The target is the ferredoxin subunit of nitrite reductase and ring-hydroxylating dioxygenase, from Gammaproteobacteria: MNYYSLEKLINLYDGYRKLFKIDNHNLLLLQLDGQRYLIESRCPHRGHALSTADMEGDQIVCPLHGYRFDLRSGALQHFTEEPCRSLRRYDIVDRDNELGVVLDN

The starting design is a helical minibinder of 89 residues: GLFEYLLRQVQYYFEEFQRNFRRLQQAGREIHRLEARLARLRAEGNRELYEQALRQLRQEEQEEEQQYQIMRQYWLQYKEYRRQLERLQ

Computed backbone of the complex, before any changes:
Amino acid sequence: MNYYSLEKLINLYDGYRKLFKIDNHNLLLLQLDGQRYLIESRCPHRGHALSTADMEGDQIVCPLHGYRFDLRSGALQHFTEEPCRSLRRYDIVDRDNELGVVLDN
Amino acid sequence: GLFEYLLRQVQYYFEEFQRNFRRLQQAGREIHRLEARLARLRAEGNRELYEQALRQLRQEEQEEEQQYQIMRQYWLQYKEYRRQLERLQ
Repeated sequence: MNYYSLEKLINLYDGYRKLFKIDNHNLLLLQLDGQRYLIESRCPHRGHALSTADMEGDQIVCPLHGYRFDLRSGALQHFTEEPCRSLRRYDIVDRDNELGVVLDN
Repeated sequence: GLFEYLLRQVQYYFEEFQRNFRRLQQAGREIHRLEARLARLRAEGNRELYEQALRQLRQEEQEEEQQYQIMRQYWLQYKEYRRQLERLQ
């Protein structure tokens, strides 16, 4: 389990999104309306990339089939085919001038 | 008759799907909780508690996958009975 630096606070803004590949973890860091989220970068349904997904309120919308996940809980809110597992979320470690994550590799 | 039988199957499998879907979401929350605990234990340097929590996380991830498969089977049965019921109409 190691700490990984992701982004400096001065580089964050609403609309920010960036992919991070750290060992076997594929993560997406987002900021919207002053709130920051760190999630798996691919939809749990069929693995479609979430980096270009729309965000509507507290939900991220997978562009392939319109699956919606609550960004705070990861819970599946809407599905058009079969339901899937929750979206994986990670706690952001907040340091003086940066954000990071602790991952088990 | 056949209609009433299929209707009862549709309802039964949808209810079982819903129950197991809630369990799957609960497993997702537990995984998140365990990951937060691992981060704290690493910061504290408590190796034995960290390794114990890691084993719990791996077990919970396995249980999430099993719960997903159970939920999926109920969903598929629900869809099949619903398809049969719709063909009667």

The site lies mostly between target R72 and D104, where strands alternate with loops, and also takes in target M1 and Y3. All the structures and binding outcomes here come from computation, and none from measurement. Each step makes one or two swaps in the incumbent, the best design so far. Residues belong to the binder unless identified as the target's.

## Step 1: Positions 25 and 42

What do Q25→N and R42→Y, both in helix 1, do to the starting design? Predicted affinity is lower, so the start remains the incumbent. One swap shortens an amide and the other trades a charge for a ring, but neither design can be placed reliably on the target, so contacts offer no explanation.

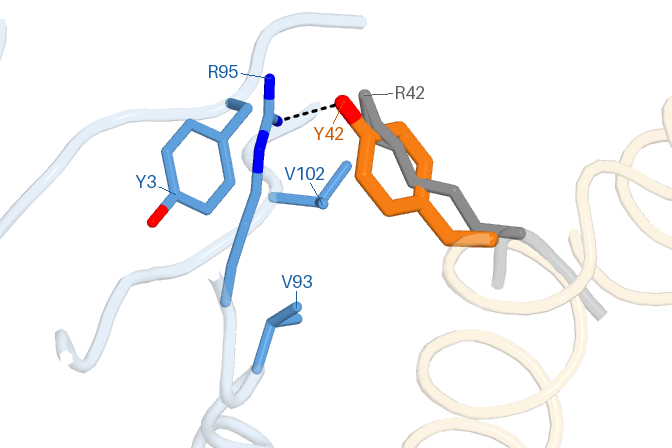
R42→Y near target Y3, V93, R95 and V102, with the old binder laid onto the new pose, the old side chain gray, the new orange and target residues blue. These views use one predicted model apiece and draw its polar contacts as dashes; the discussion ignores those that don't recur across predictions.

## Step 2: Positions 21 and 46

How about F21→W in helix 1, with N46→R in the loop? This is a predicted gain, and both swaps carry forward. The binder now has a defined placement, with W21 lying against target L76, Q77 and F79 and hydrogen bonding to the backbone of that leucine. R46 makes no lasting contact. Tryptophan, with a ring NH that phenylalanine lacks, is the likelier cause, though it is not tested alone.

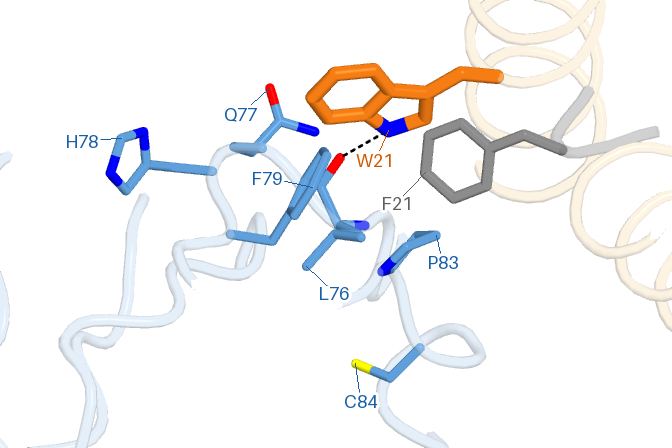
F21→W with target L76, Q77, H78 and F79.

## Step 3: Position 75

Can helix 2 take a different aromatic, W75→Y? Predicted binding is far weaker, and the swap is dropped. W75 rests on target F79, E82 and P83, whereas the tyrosine variant has no dependable placement. The broader double ring probably covers this loop better.

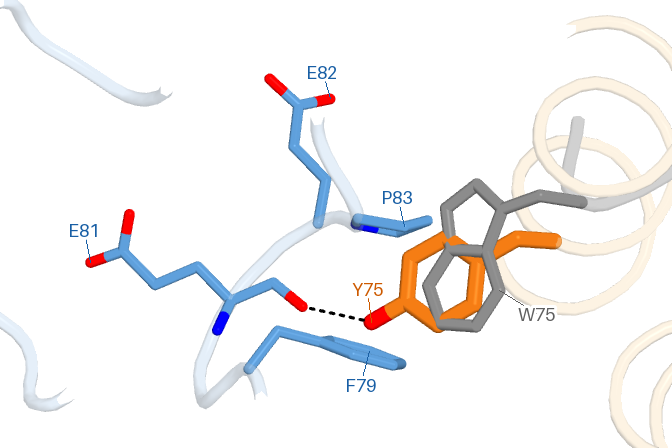
W75→Y with target F79, E81, E82 and P83.

## Step 4: Positions 25 and 36

What if helix 1 receives two tyrosines, Q25→Y and A36→Y? The result is a much poorer predicted binder, and the incumbent stays. Q25 sits against target A75 and hydrogen bonds to the backbone of target L76, while A36 has no regular partner. The variant's placement is uncertain, perhaps because a rigid ring cannot reproduce the glutamine's fit.

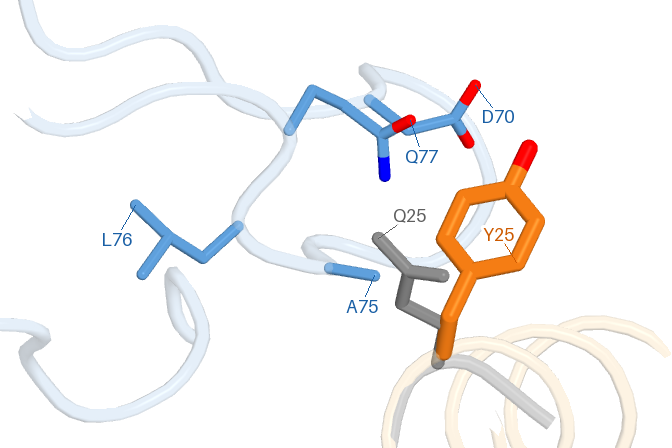
Q25→Y near target A75, L76 and Q77, with the variant laid onto the earlier pose.

## Step 5: Positions 29 and 68

Where do R29→I and Y68→W, one in each helix, lead? To a large predicted loss, so neither is kept. R29 only grazes target S73, but Y68 lies against target C84 and R85, and the variant finds no clear seat. Tryptophan may be too bulky there, although isoleucine could share the blame.

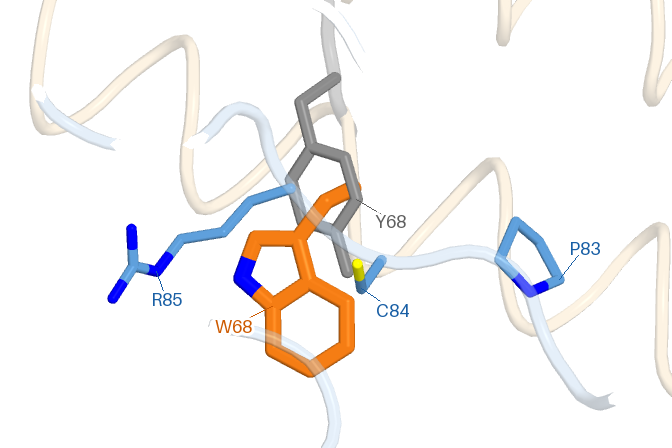
Y68→W with target P83, C84 and R85.

## Step 6: Positions 64 and 75

What happens when E64→A accompanies W75→Y in helix 2? Predicted affinity is lower, and the incumbent holds. E64 hydrogen bonds to target S86, which alanine's side chain cannot do, and the variant's placement is unresolved. Since W75→Y loses alone, it may suffice to explain this result.

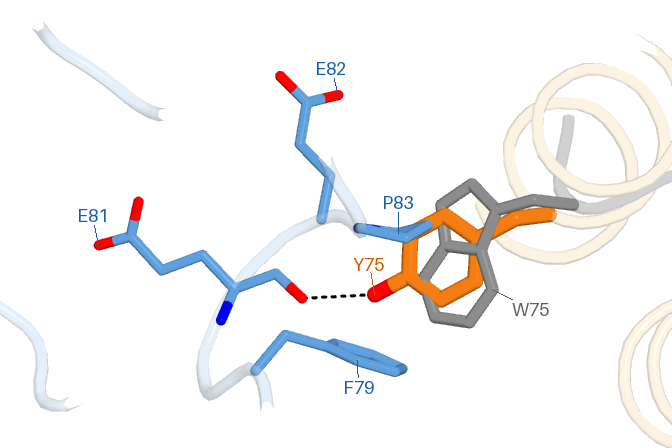
W75→Y beside target F79, E81, E82 and P83.

## Step 7: Positions 31 and 39

How does helix 1 fare with larger hydrophobic groups, I31→F and A39→L? By the model, it is far less likely to bind, and both are discarded. I31 skims target R89, and A39 skims target D91 and I92. The variant cannot be positioned with confidence, suggesting that light contact need not mean spare room.

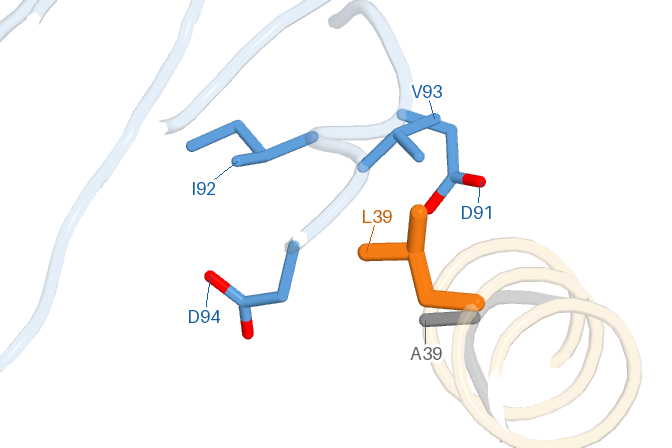
A39→L near target D91, I92, V93 and D94, with the variant laid onto the earlier pose.

## Step 8: Positions 24 and 64

And if one side chain shrinks while another grows, L24→A with E64→F? Predicted binding is much weaker, leaving the incumbent in place. L24 brushes target S86, the same serine that E64 hydrogen bonds to. The variant has no settled placement, and a large nonpolar ring may suit this polar spot badly, though the swaps are not separated.

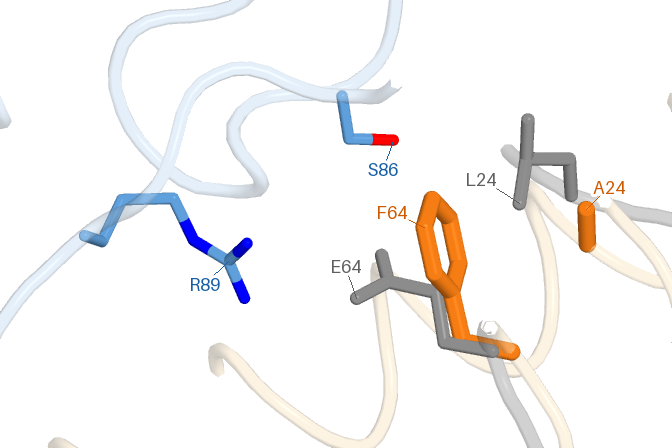
E64→F and L24→A near target S86 and R89, with the variant laid onto the earlier pose.

## Step 9: Positions 28 and 42

What comes of G28→Y and R42→Q in helix 1? A steep predicted loss, and neither survives. G28 lies just within reach of target S73 and R89, while R42 leans on target V93. The variant's placement is unreliable. Glycine lets a helix approach closely, so tyrosine plausibly gets in the way.

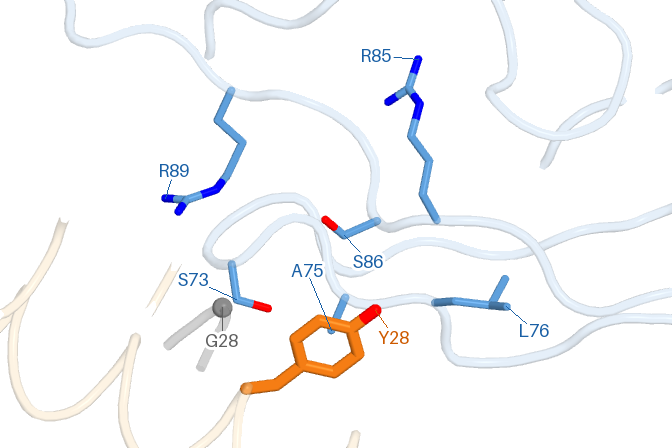
G28→Y with target S73, A75, S86 and R89.

## Step 10: Positions 32 and 79

Which way do H32→A in helix 1 and K79→R in helix 2 move the design? Predicted affinity is higher, making this the incumbent. H32 lies against target R72 and hydrogen bonds to its backbone, while A32 only brushes target R72, S73 and R89. R79 just reaches target E81, where K79 has no stable contact. Reduced crowding or charge attraction might help, but the contacts do not clearly explain the gain.

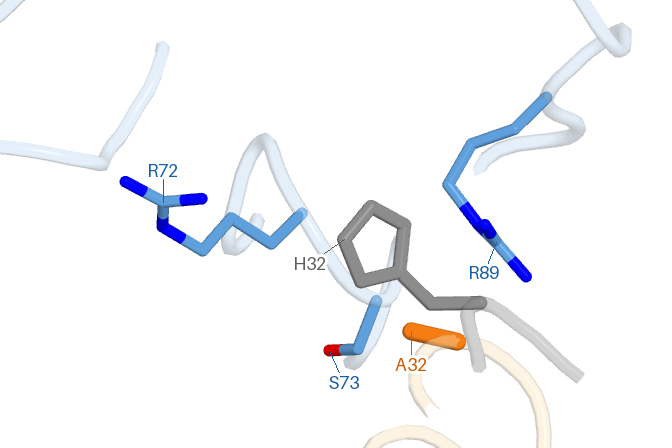
H32→A with target R72, S73 and R89.

## Step 11: Positions 64 and 75 revisited

How do E64→A and W75→Y behave in this incumbent? They make a far poorer predicted binder and are not kept. A64 gives up a light contact with target S86. Y75 still meets target F79, E82 and P83, and adds a hydrogen bond to the backbone of target E81.

The binder also shifts. Q25 hydrogen bonds to target Q77, I31 meets target S73 and R58 forms a salt bridge with target D91, while F17 leaves target P83. New contacts evidently need not add up to a better fit.

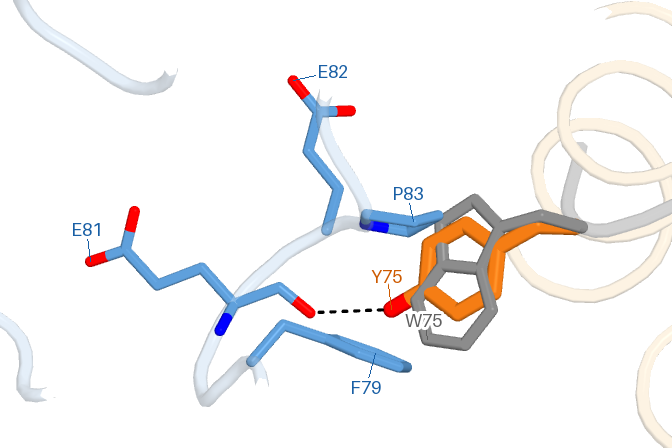
W75→Y alongside target F79, E81, E82 and P83.

## Step 12: Positions 28 and 42 revisited

What about G28→A with R42→W? Predicted binding is stronger, and both join the incumbent. Where glycine hardly reaches target S73, alanine's methyl nestles against target S73 and A75. Position 42 exchanges the salt bridge it now makes with target D91 for contact with target Y3, V93 and V102. A helix-favoring methyl and a broad ring on hydrophobic strand residues could each contribute.

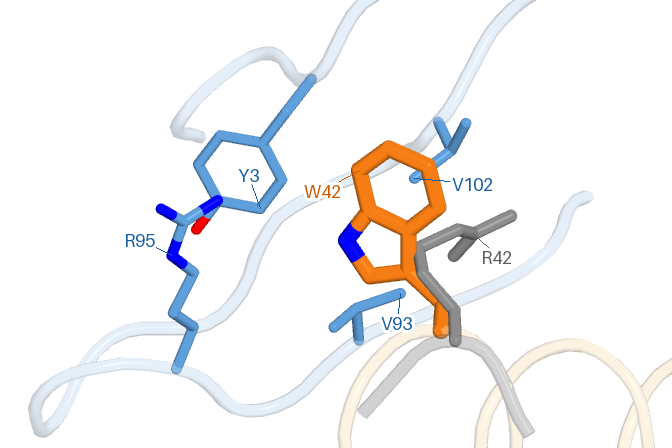
R42→W near target Y3, V93, R95 and V102, with the old binder laid onto the new pose.

## Step 13: Position 35

What does removing a helix 1 side chain, E35→G, do? It brings a large predicted gain and carries forward. E35 forms a salt bridge with target R89 but also sits near the negative target D91, which G35 merely grazes. A39 now settles against target V93, although R47 nears the like-charged target R95. Relief from repulsion or crowding probably outweighs the lost bridge.

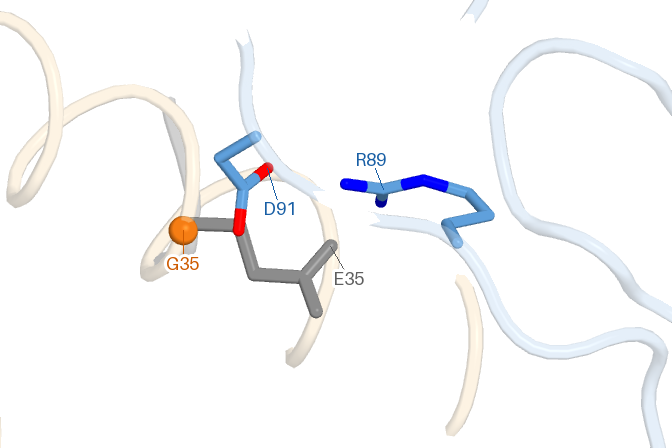
E35→G with target R89 and D91.

## Step 14: Positions 29 and 64

What follows from R29→K with E64→A? Predicted affinity is about the same, so the incumbent stays. Lysine skims target S73 as arginine does, and A64 loses the hydrogen bond to target S86. A32 also slips off target S73, while R47 moves away from target R95. The bond seems dispensable, which points to W75→Y as the main cost in steps 6 and 11.

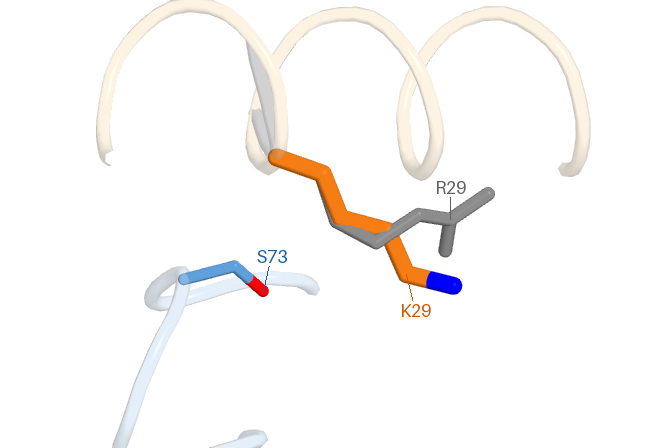
R29→K with target S73.

## Step 15: Position 17

Can a flexible chain replace a ring in helix 1, F17→M? Predicted binding is essentially unchanged, and F17 stays. Phenylalanine touches target F79 and P83, methionine only the former. Elsewhere, W42 and Y50 reach target M1, and Y68 hydrogen bonds to the backbone of target P83, possibly making up the difference.

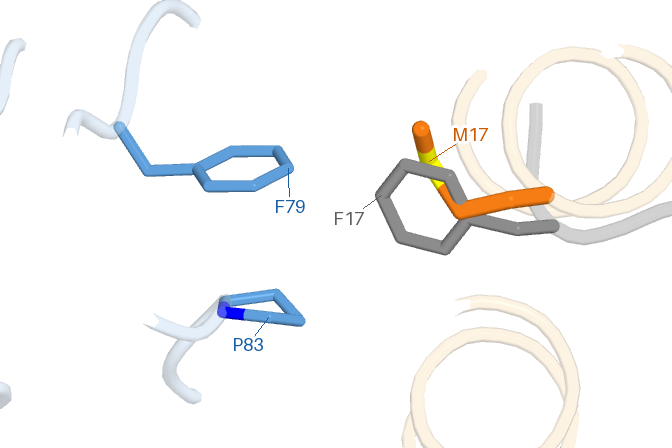
F17→M with target F79 and P83.

## Step 16: Positions 28 and 43

What if two helix 1 alanines grow, A28→K and A43→Y? The model finds this much less likely to bind, and both are dropped. K28 keeps target S73 and A75 and reaches target S86. A43 sits snugly against target R95, but Y43 only skims target D94 and R95. Meanwhile W21, Q25 and A39 lose their packing against target H78, A75 and V93, respectively, as though added bulk pries the helix away.

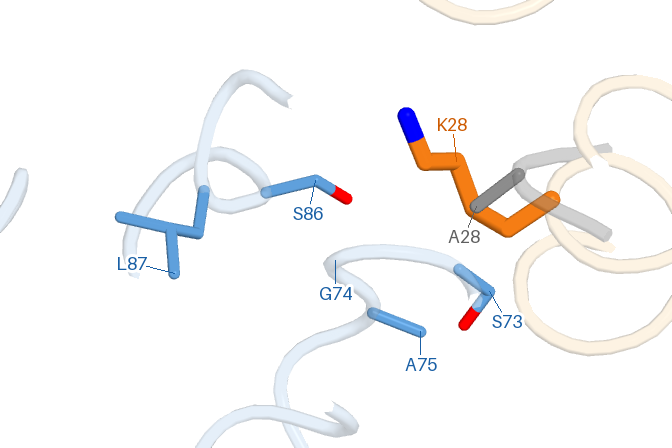
A28→K with target S73, A75 and S86.

## What the target asks of a binder

The best design is the incumbent from step 13: GLFEYLLRQVQYYFEEFQRNWRRLQQAAREIARLGARLARLWAEGRRELYEQALRQLRQEEQEEEQQYQIMRQYWLQYREYRRQLERLQ

It carries F21→W, G28→A, H32→A, E35→G, R42→W, N46→R and K79→R. It is a far better predicted binder than the start, with a confidently modelled interface.

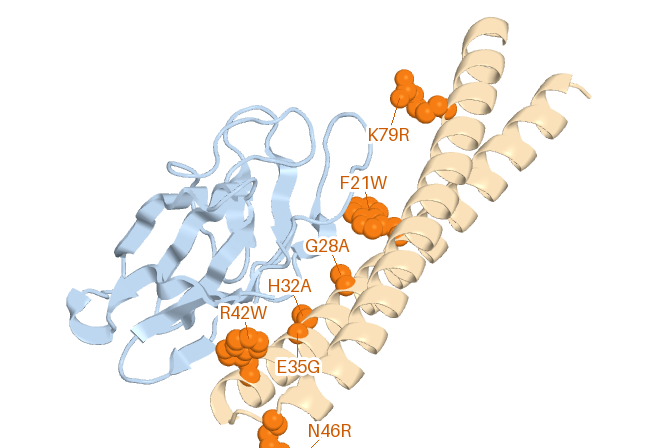
The whole final complex, with the target pale blue, the binder pale orange and side chains that differ from the start as orange spheres.

The predictions favor large aromatics at separate patches: W21 along target L76 to F79, W75 on target F79, E82 and P83, and W42 on target Y3, V93 and V102. Of these, only W75 is tested alone. In support, Q25 hydrogen bonds to the backbone of target L76, Y68 covers target C84 and R85, and F17 and M71 meet target P83. Position 17 also accepts methionine, and position 64 appears to tolerate alanine.

Between the aromatic patches, the predictions favor small side chains on helix 1: alanine at 28, 32, 39 and 43, and glycine at 35. The evidence is clearest at 35, since the others change only in pairs. They disfavor bulk along this face, an acidic side chain beside target D91, and tyrosine in place of W75, even when it adds a hydrogen bond.